Researcher: The site combines oily and aromatic side chains on helices with a few acidic groups and neighbouring loops. How should a binder cover such a surface without stranding polar groups away from water? The target is an HTH cro/C1-type domain-containing protein from Rhizobiaceae, possibly just one domain of it, and the binder is a nanobody.

Target sequence: MEKDPSAALIVGQSLRDHLHASGLSTEQLATRLGIKQGAKMMNLITGRHYFPPDLIEAAVEALGIEPNHFTRAVLRQFFSEEAVDYMCKALSNGPPDTPDELADR

Starting nanobody: QVQLQESGGGLVQPGGSLRLSCAASGSIAGFDMLGWYRQDPGKGRELVALIIGESITNYAGSVKGRFTISRDNAKNTVYLEMSSLKPEDTAVYYCNAVKFLSRRSIRRFWGQGTQVTVSS

The predicted pose of the binder on its target:
């Protein structure tokens, strides 16, 4: 894993954009995500903290976010672009048939 | 280097439940993706359930709401809880693990498979 603070900012911006479009307050979103501390919710929507991947489904459902794009953005907080490409393909189409296509030997 | 061994398959009646286990010979804490796939004779393997990292899950539409994937890092084991089983769930089930070593270096591991048969 290689953490990327700029990716957290992108996730935070996406959350803020979808909050605006949905009409939900930050407090209502926090309730739907099971977040009891308002400071924690604020840290996620500002991108100061990494968005937890286990909250993806709840956020998608609460805000009507397009799940593929949002999932990719959240994963980029922790994984390289190449790893996220592989993960997203596996999520969409099942496992690649090429077991060592880019292995360093 | 890492070996995966599935267990928990067998014969079950429609509507029944099974728990598949996939035991790893080493730590699973470092695996980036863990999954269950299944294969009908003469066909390719299809995704059943996938977990990315610790919590991102995805399921085939045909099993959504009936199957649950989980990982237990302390036991180095991946589980597939299967309920409301149907005859069309009959297949060989394979465990899969993926570790990203670098931007372009990927290691993939497969188990040998466990048969699940749903029949009256």
């Amino acid at each position: 894993m290689e953490k990327d603070p700029s990716a957290a900012l992108i996730v935070g911006q996406s959350l803020r954009d979808h909050l605006h479009a949905s009409g939900l307050s930050t407090e209502q979103l926090a309730t739907r995500l099971g977040i009891k501390q308002g400071a924690k919710m604020m840290n996620l929507i500002t991108g100061r903290h990494y968005f937890p991947p286990d909250l993806i489904e709840a956020a998608v459902e609460a805000l009507g976010i397009e799940p593929n794009h949002f999932t990719r953005a959240v994963l980029r907080q922790f994984f390289s672009e190449e790893a996220v490409d592989y993960m997203c393909k596996a999520l969409s189409n099942g496992p690649p048939d090429t077991p060592d296509e880019l292995a360093d030997r | 280097q890492v070996q995966l061994q599935e267990s928990g398959g067998g014969l079950v009646q429609p509507g029944g439940s099974l728990r598949l286990s996939c035991a790893a010979s080493g730590s699973i804490a470092g695996f980036d993706m863990l999954g269950w796939y299944r294969q009908d004779p003469g066909k390719g393997r299809e995704l059943v359930a996938l977990i990315i990292g610790e919590s991102i899950t995805n399921y085939a539409g045909s099993v959504k709401g009936r199957f649950t994937i989980s990982r237990d890092n302390a036991k180095n084991t991946v589980y597939l809880e299967m309920s409301s089983l149907k005859p069309e769930d009959t297949a060989v089930y394979y465990c899969n693990a993926v570790k990203f070593l670098s931007r372009r270096s990927i290691r993939r591991f497969w188990g040998q498979g466990t048969q699940v048969t749903v029949s009256s």

Modeller: The structures and changes in binding here are all predictions, not measurements. Numbering runs sequentially along each chain, without an antibody scheme. Every swap is made in the parent, the best nanobody so far, and is carried forward only if it comes out ahead.

Researcher: The first trial is methionine 33 to tyrosine, in CDR1. The methionine rests against the target's Tyr86 and Met87. What happens?

Modeller: The variant is less likely to bind, by the model. No reliable placement emerges, so its contacts are unknown. A rigid ring may fit poorly where a flexible chain can adapt.

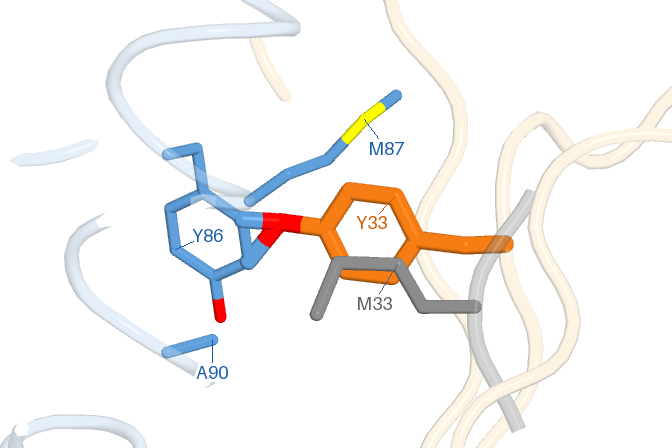
Methionine 33 to tyrosine near target Tyr86 and Met87, with the old side chain gray, the new one orange and target residues blue. In every panel, a dashed line is a polar contact in that particular model; the text goes by what most predictions agree on, which may be fewer bonds.

Researcher: What about asparagine 58 to lysine, in CDR2, where the asparagine touches target Leu91?

Modeller: The swap is predicted to be harmless, with no gain. Lysine touches the same leucine, and its charge finds no partner, which may explain the tie.

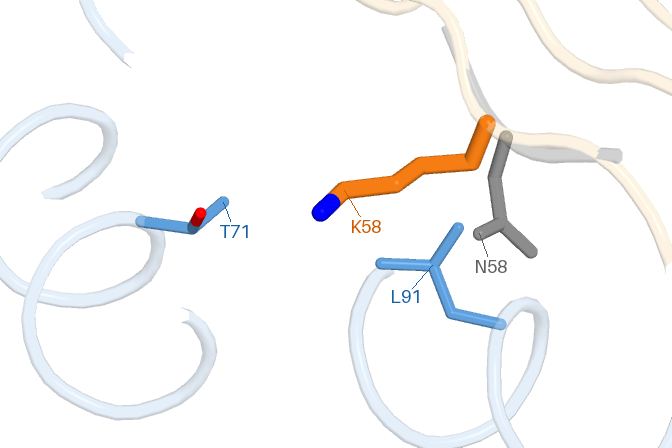
Asparagine 58 to lysine, with target Thr71 and Leu91.

Researcher: Also in CDR2, Ile56 lies against the target's Pro53 and Leu75. How does isoleucine 56 to phenylalanine fare?

Modeller: The modelled interface improves greatly, and this becomes the parent. The ring keeps both partners and adds Thr71 and the target's own Ile56. The pose shifts, bringing binder Ile52 against target Leu75. A broad ring probably covers this largely nonpolar helical patch more fully, though the repositioning may contribute.

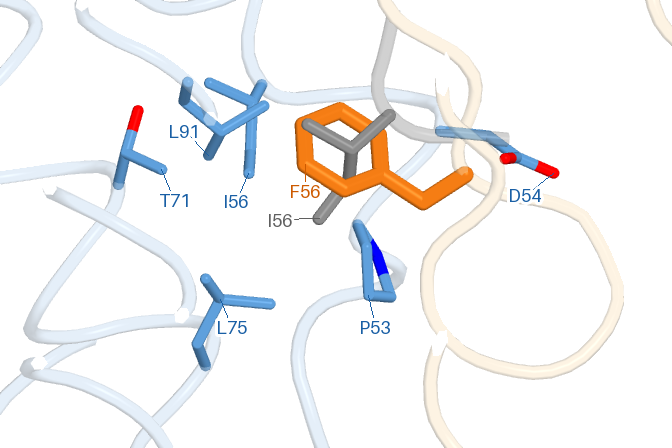
Isoleucine 56 to phenylalanine, with target Pro53, Ile56, Thr71 and Leu75.

Researcher: With that ring spanning target Pro53, Ile56, Thr71 and Leu75, what does phenylalanine 56 to leucine do?

Modeller: It comes out behind in the prediction. Leucine holds target Pro53 and Ile56 but loses Thr71 and Leu75. Being hydrophobic seems insufficient without the ring's reach, so phenylalanine stays.

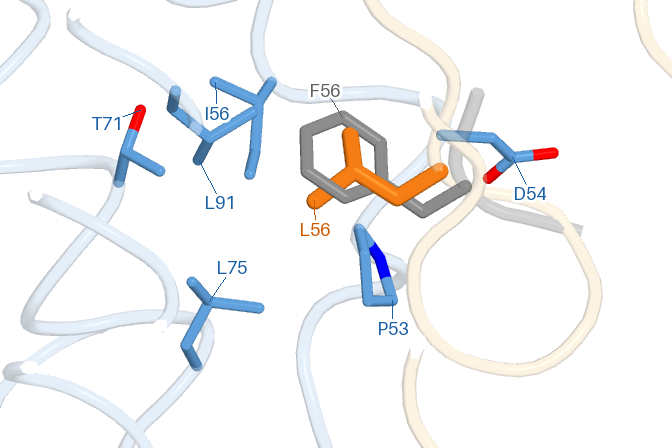
Phenylalanine 56 to leucine, with target Pro53, Ile56, Thr71 and Leu75.

Researcher: Next is glycine 53 to methionine, in CDR2. The glycine only grazes target Phe79.

Modeller: This is predicted to improve binding, and it joins Phe56 in the parent. Methionine settles against target Phe78 and Phe79, plausibly filling space that glycine leaves empty, and its sulfur suits aromatic neighbours. Elsewhere, binder Leu47, Leu50 and Phe100 gain contact with target Asn93, Ala90 and Phe79, respectively. Binder Ile52 leaves target Leu75 and Phe79, and binder Arg108 loses a hydrogen bond to target Tyr86.

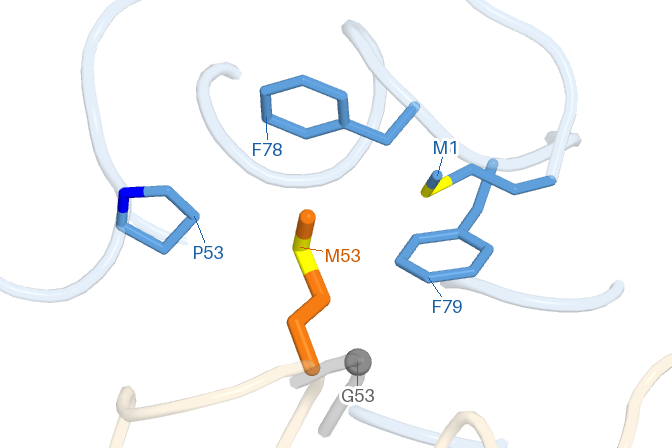
Glycine 53 to methionine, with target Phe78 and Phe79.

Researcher: In CDR2, Leu50 meets the target's Ala90 and Leu91. What of leucine 50 to phenylalanine?

Modeller: The modelled interface deteriorates. The ring keeps those partners, but binder Met33, Leu47 and Ile52 lose target Met87, Asn93 and Leu91, respectively, although Ile52 regains target Phe79. The extra bulk may disturb neighbours that already fit.

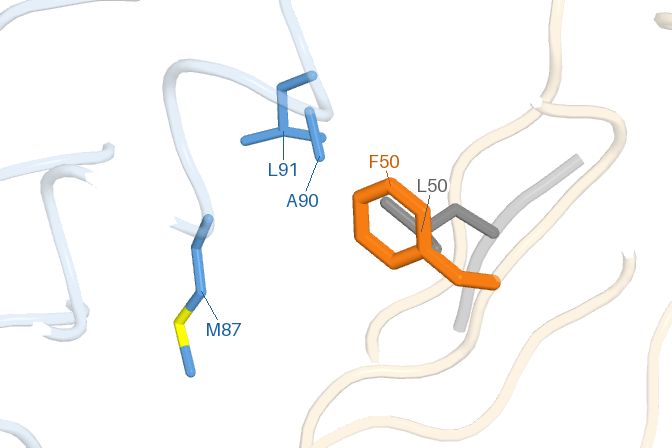
Leucine 50 to phenylalanine, with target Met87, Ala90 and Leu91.

Researcher: In CDR3, Arg104 only brushes target Glu82 and Asp104. Does arginine 104 to glycine matter?

Modeller: The prediction is essentially unchanged. Glycine makes no lasting contact, which suggests that the arginine contributes little despite the acids nearby.

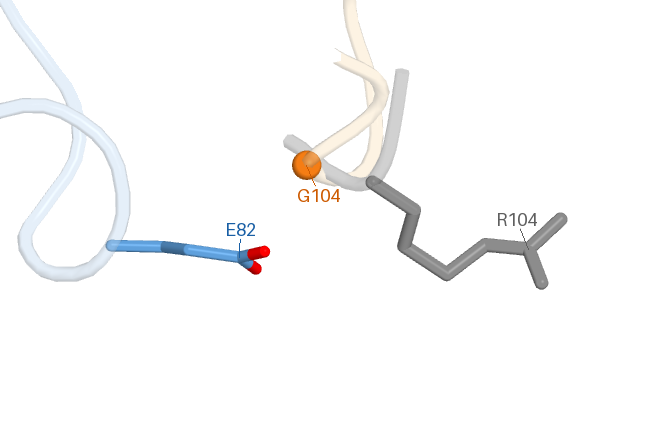
Arginine 104 to glycine near target Glu82, with the old binder laid onto the new pose.

Researcher: Phe100, in CDR3, nestles among target Phe79, Ala83, Tyr86 and Met87. How about phenylalanine 100 to tyrosine?

Modeller: The swap is predicted to be harmful. Tyrosine forms a hydrogen bond with target Ser80 and keeps Ala83, but loses Phe79, Tyr86 and Met87. Accommodating the hydroxyl may draw the ring out of its nonpolar seat. New contacts elsewhere, including binder Phe56 with target Leu91, do not compensate.

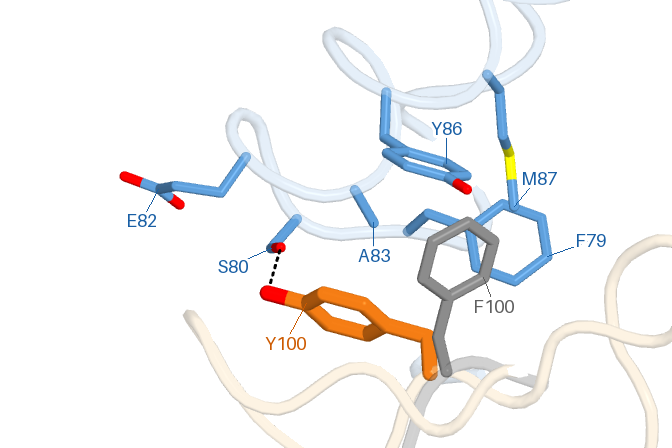
Phenylalanine 100 to tyrosine, with target Phe79, Ser80, Ala83, Tyr86 and Met87.

Researcher: Back in CDR2, Ile52 sits against target Met87 and Leu91. What follows from isoleucine 52 to methionine?

Modeller: It is predicted to impair binding. Methionine keeps both partners, but binder Leu47 loses target Asn93 and binder Leu50 loses target Leu91. The stiffer, branched isoleucine may support the surrounding fit better.

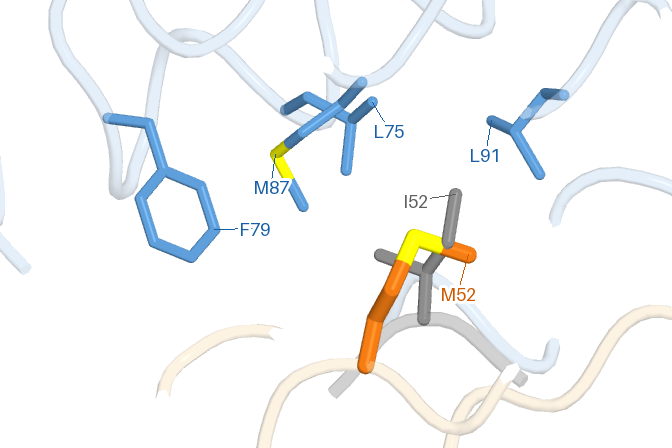
Isoleucine 52 to methionine, with target Met87 and Leu91.

Researcher: Ser55, in the same loop, makes a hydrogen bond to target Asp54. And serine 55 to proline?

Modeller: That design is far less likely to bind, by the model. Proline still touches the aspartate, but the hydrogen bond is gone, as is binder Leu50's contact with target Ala90. Proline cannot donate a hydrogen bond, and it restricts the backbone right beside binder Phe56. Either could account for the drop.

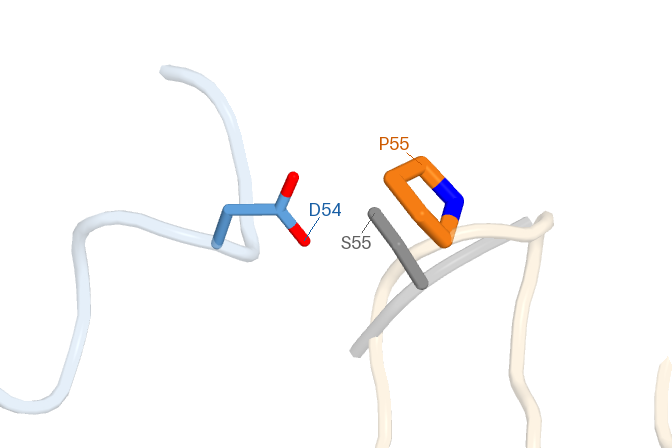
Serine 55 to proline, with target Asp54.

Researcher: Take phenylalanine 100 to leucine, replacing the ring that meets target Phe79, Ala83, Tyr86 and Met87.

Modeller: Leucine comes out behind in the prediction. It loses target Tyr86 while keeping the others. The tyrosine variant also loses that contact, so the pocket appears to prefer a side chain that is both large and wholly nonpolar.

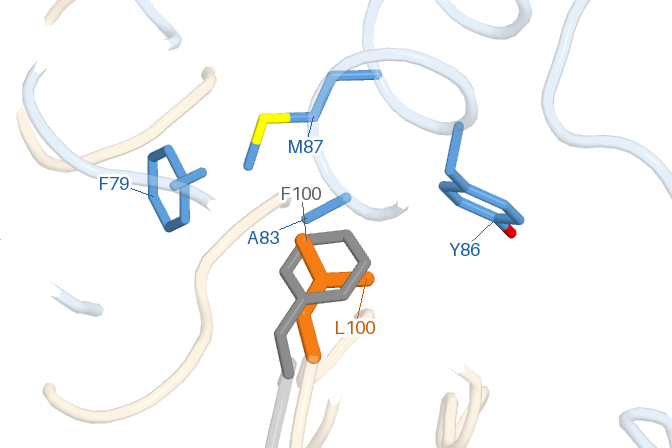
Phenylalanine 100 to leucine, with target Phe79, Ala83, Tyr86 and Met87.

Researcher: What about isoleucine 52 to leucine, again starting from contacts with target Met87 and Leu91?

Modeller: The modelled interface deteriorates. Leucine retains both and adds target Leu75, while binder Leu47 and Trp110 gain target Leu91 and Pro95, respectively. These contacts do not explain the result. Like methionine, leucine lacks isoleucine's branch next to the backbone, so shape may be the issue.

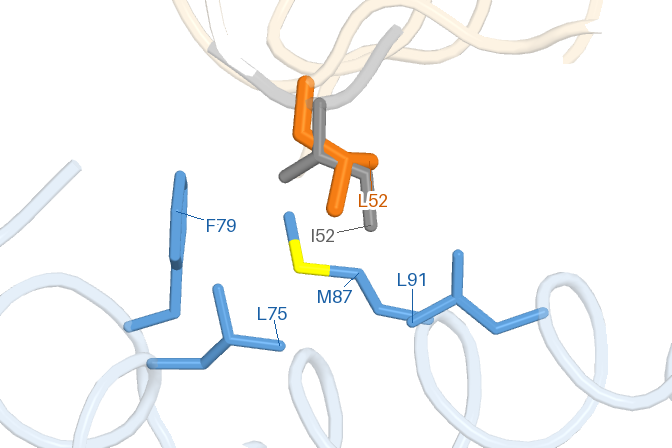
Isoleucine 52 to leucine, with target Leu75, Met87 and Leu91.

Researcher: Now arginine 104 to tyrosine, where the arginine skims target Glu82 and Asp104?

Modeller: The variant comes out level in the prediction. Tyrosine leans on target Glu82, and binder Arg103 forms a salt bridge with that glutamate. Such contacts may be too exposed to water to add much.

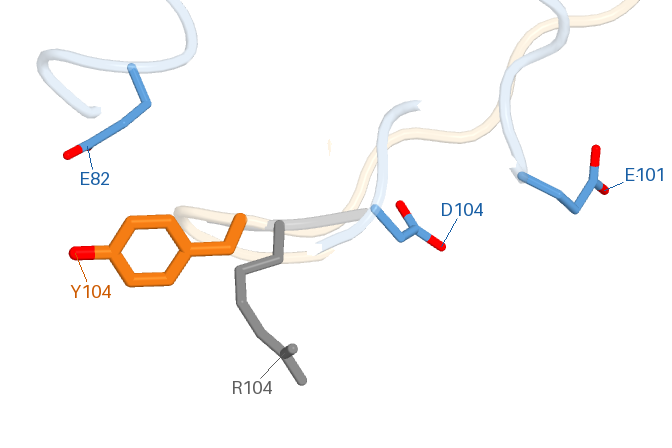
Arginine 104 to tyrosine, with target Glu82 and Asp104.

Researcher: Ile106, in CDR3, touches target Tyr86. How does isoleucine 106 to proline do?

Modeller: It is predicted to be harmless, though no help. Proline keeps the contact, so this stretch of loop seems to accept a constrained backbone while offering the tyrosine a nonpolar surface.

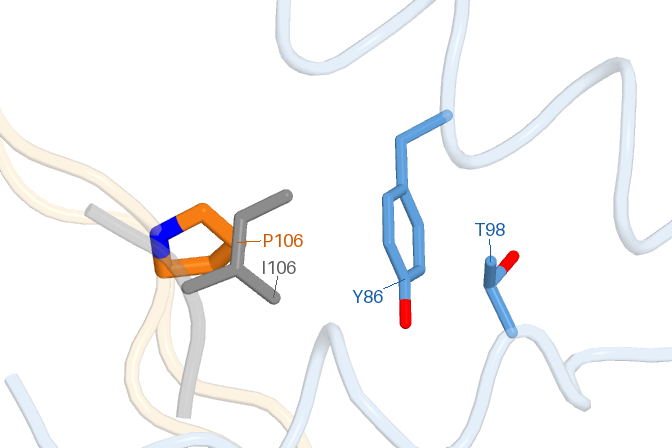
Isoleucine 106 to proline, with target Tyr86 and Thr98.

Researcher: Leu101, also in CDR3, has no consistent partner on the target. What does leucine 101 to isoleucine change?

Modeller: The design is about as likely to bind, by the model. Isoleucine finds no partner either. Binder Arg103 gains a backbone hydrogen bond with target Ser80, while binder Leu47 loses target Asn93 and binder Lys64 loses its salt bridge to target Glu57. These changes may be minor or may cancel.

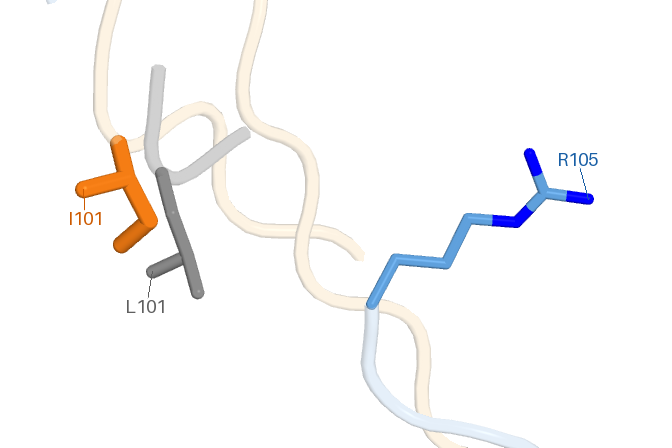
Leucine 101 to isoleucine, with target Arg105.

Researcher: And arginine 104 to lysine, given the arginine's faint contact with target Glu82 and Asp104?

Modeller: The modelled interface is no better and no worse. Lysine forms a salt bridge with target Glu82, while binder Leu47 and Leu50 lose target Asn93 and Ala90. Since glycine and tyrosine also tie, this position probably carries little weight.

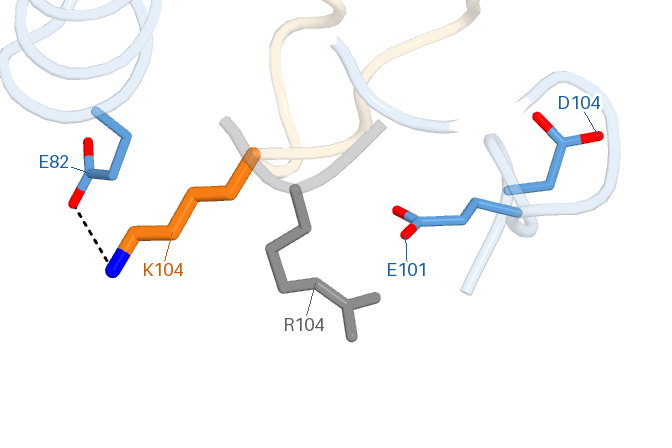
Arginine 104 to lysine, with target Glu82 and Asp104.

Researcher: Consider phenylalanine 56 to valine, at the patch formed by target Pro53, Ile56, Thr71 and Leu75.

Modeller: Valine is predicted to impair binding. It loses target Leu75 and only just reaches the rest. Other contacts rearrange: binder Asn58 gains a hydrogen bond to the backbone of target Leu91, for example, and binder Arg108 leaves target Tyr86. Isoleucine, leucine and valine all trail phenylalanine here, consistent with a need for a broad ring.

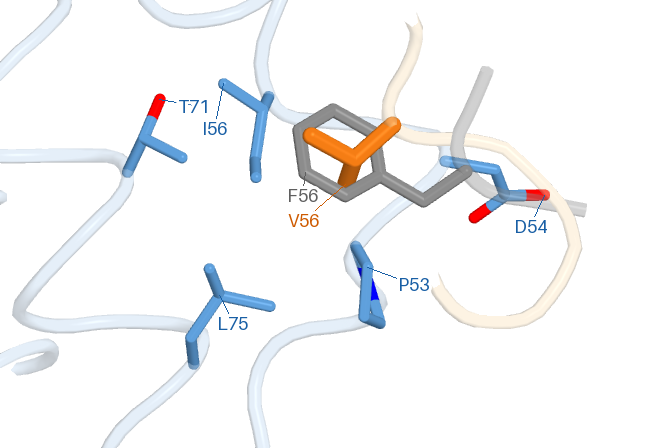
Phenylalanine 56 to valine, with target Pro53, Ile56, Thr71 and Leu75.

Researcher: In CDR3, Arg108 lies against target Tyr86 and makes a hydrogen bond to the backbone of target Pro96. What about arginine 108 to lysine?

Modeller: It comes out even in the prediction. Lysine keeps the tyrosine contact without the hydrogen bond, and binder Leu47 and Leu50 again lose target Asn93 and Ala90. The bond looks dispensable, perhaps because water can replace it.

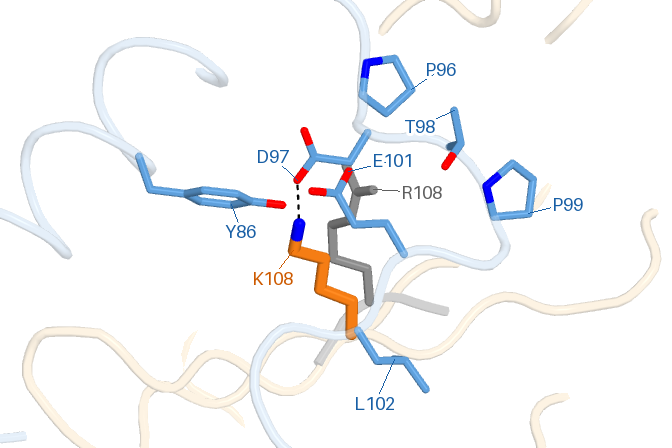
Arginine 108 to lysine, with target Tyr86 and Pro96.

Researcher: Ser105, in CDR3, lightly touches target Asp104. How does serine 105 to valine fare?

Modeller: The swap is predicted to be neutral. Valine only grazes target Leu102 and Asp104, probably burying too little surface to matter. Framework contacts around target Leu91 to Pro95 reshuffle without a net benefit.

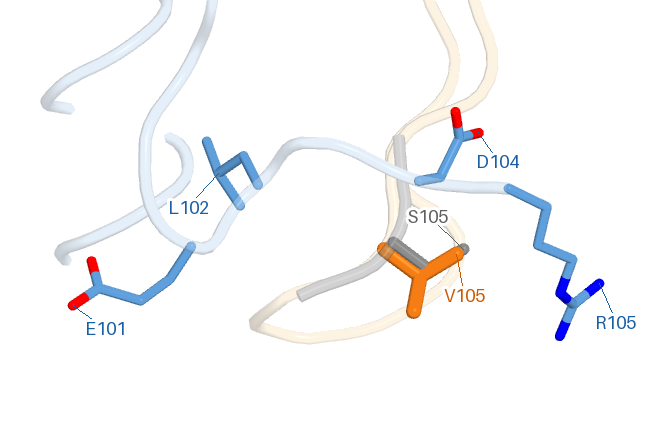
Serine 105 to valine, with target Leu102 and Asp104.

Researcher: Which design is best overall?

Modeller: The one carrying isoleucine 56 to phenylalanine and glycine 53 to methionine. It comes out far ahead of the start in the prediction, although confidence in its interface is only moderate.

Final nanobody: QVQLQESGGGLVQPGGSLRLSCAASGSIAGFDMLGWYRQDPGKGRELVALIIMESFTNYAGSVKGRFTISRDNAKNTVYLEMSSLKPEDTAVYYCNAVKFLSRRSIRRFWGQGTQVTVSS

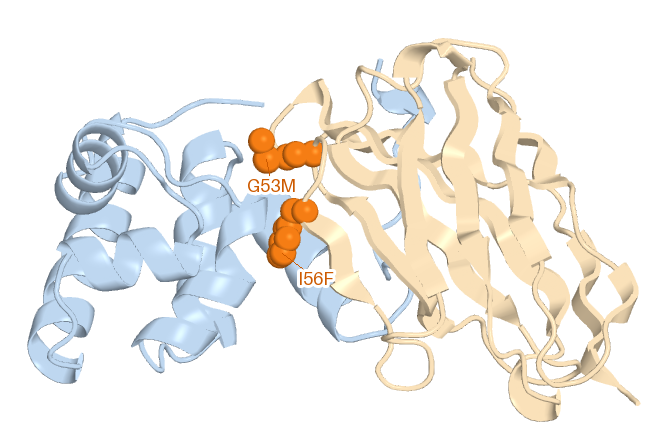
The whole final complex, with the target pale blue, the binder pale orange and the changed side chains, Met53 and Phe56, as orange spheres.

Researcher: So what does this target want from a binder?

Modeller: The predictions favor closely fitted nonpolar side chains, mostly from CDR2. Binder position 56 does best with an aromatic ring across target Pro53, Ile56, Thr71 and Leu75, and position 53 with methionine against target Phe78 and Phe79. In CDR3, position 100 prefers phenylalanine among target Phe79, Ala83, Tyr86 and Met87. Around target Met87 and Leu91, the predictions favor keeping binder Met33, Leu50 and Ile52, along with binder Ser55 as a hydrogen bond donor to target Asp54.

They disfavor rings at binder positions 33 and 50, smaller side chains at 56 and 100, a hydroxyl at 100, leucine or methionine at 52, and especially proline at 55. Binder positions 58, 101, 104 to 106 and 108 tolerate the swaps tried, but even a new salt bridge there brings no predicted gain.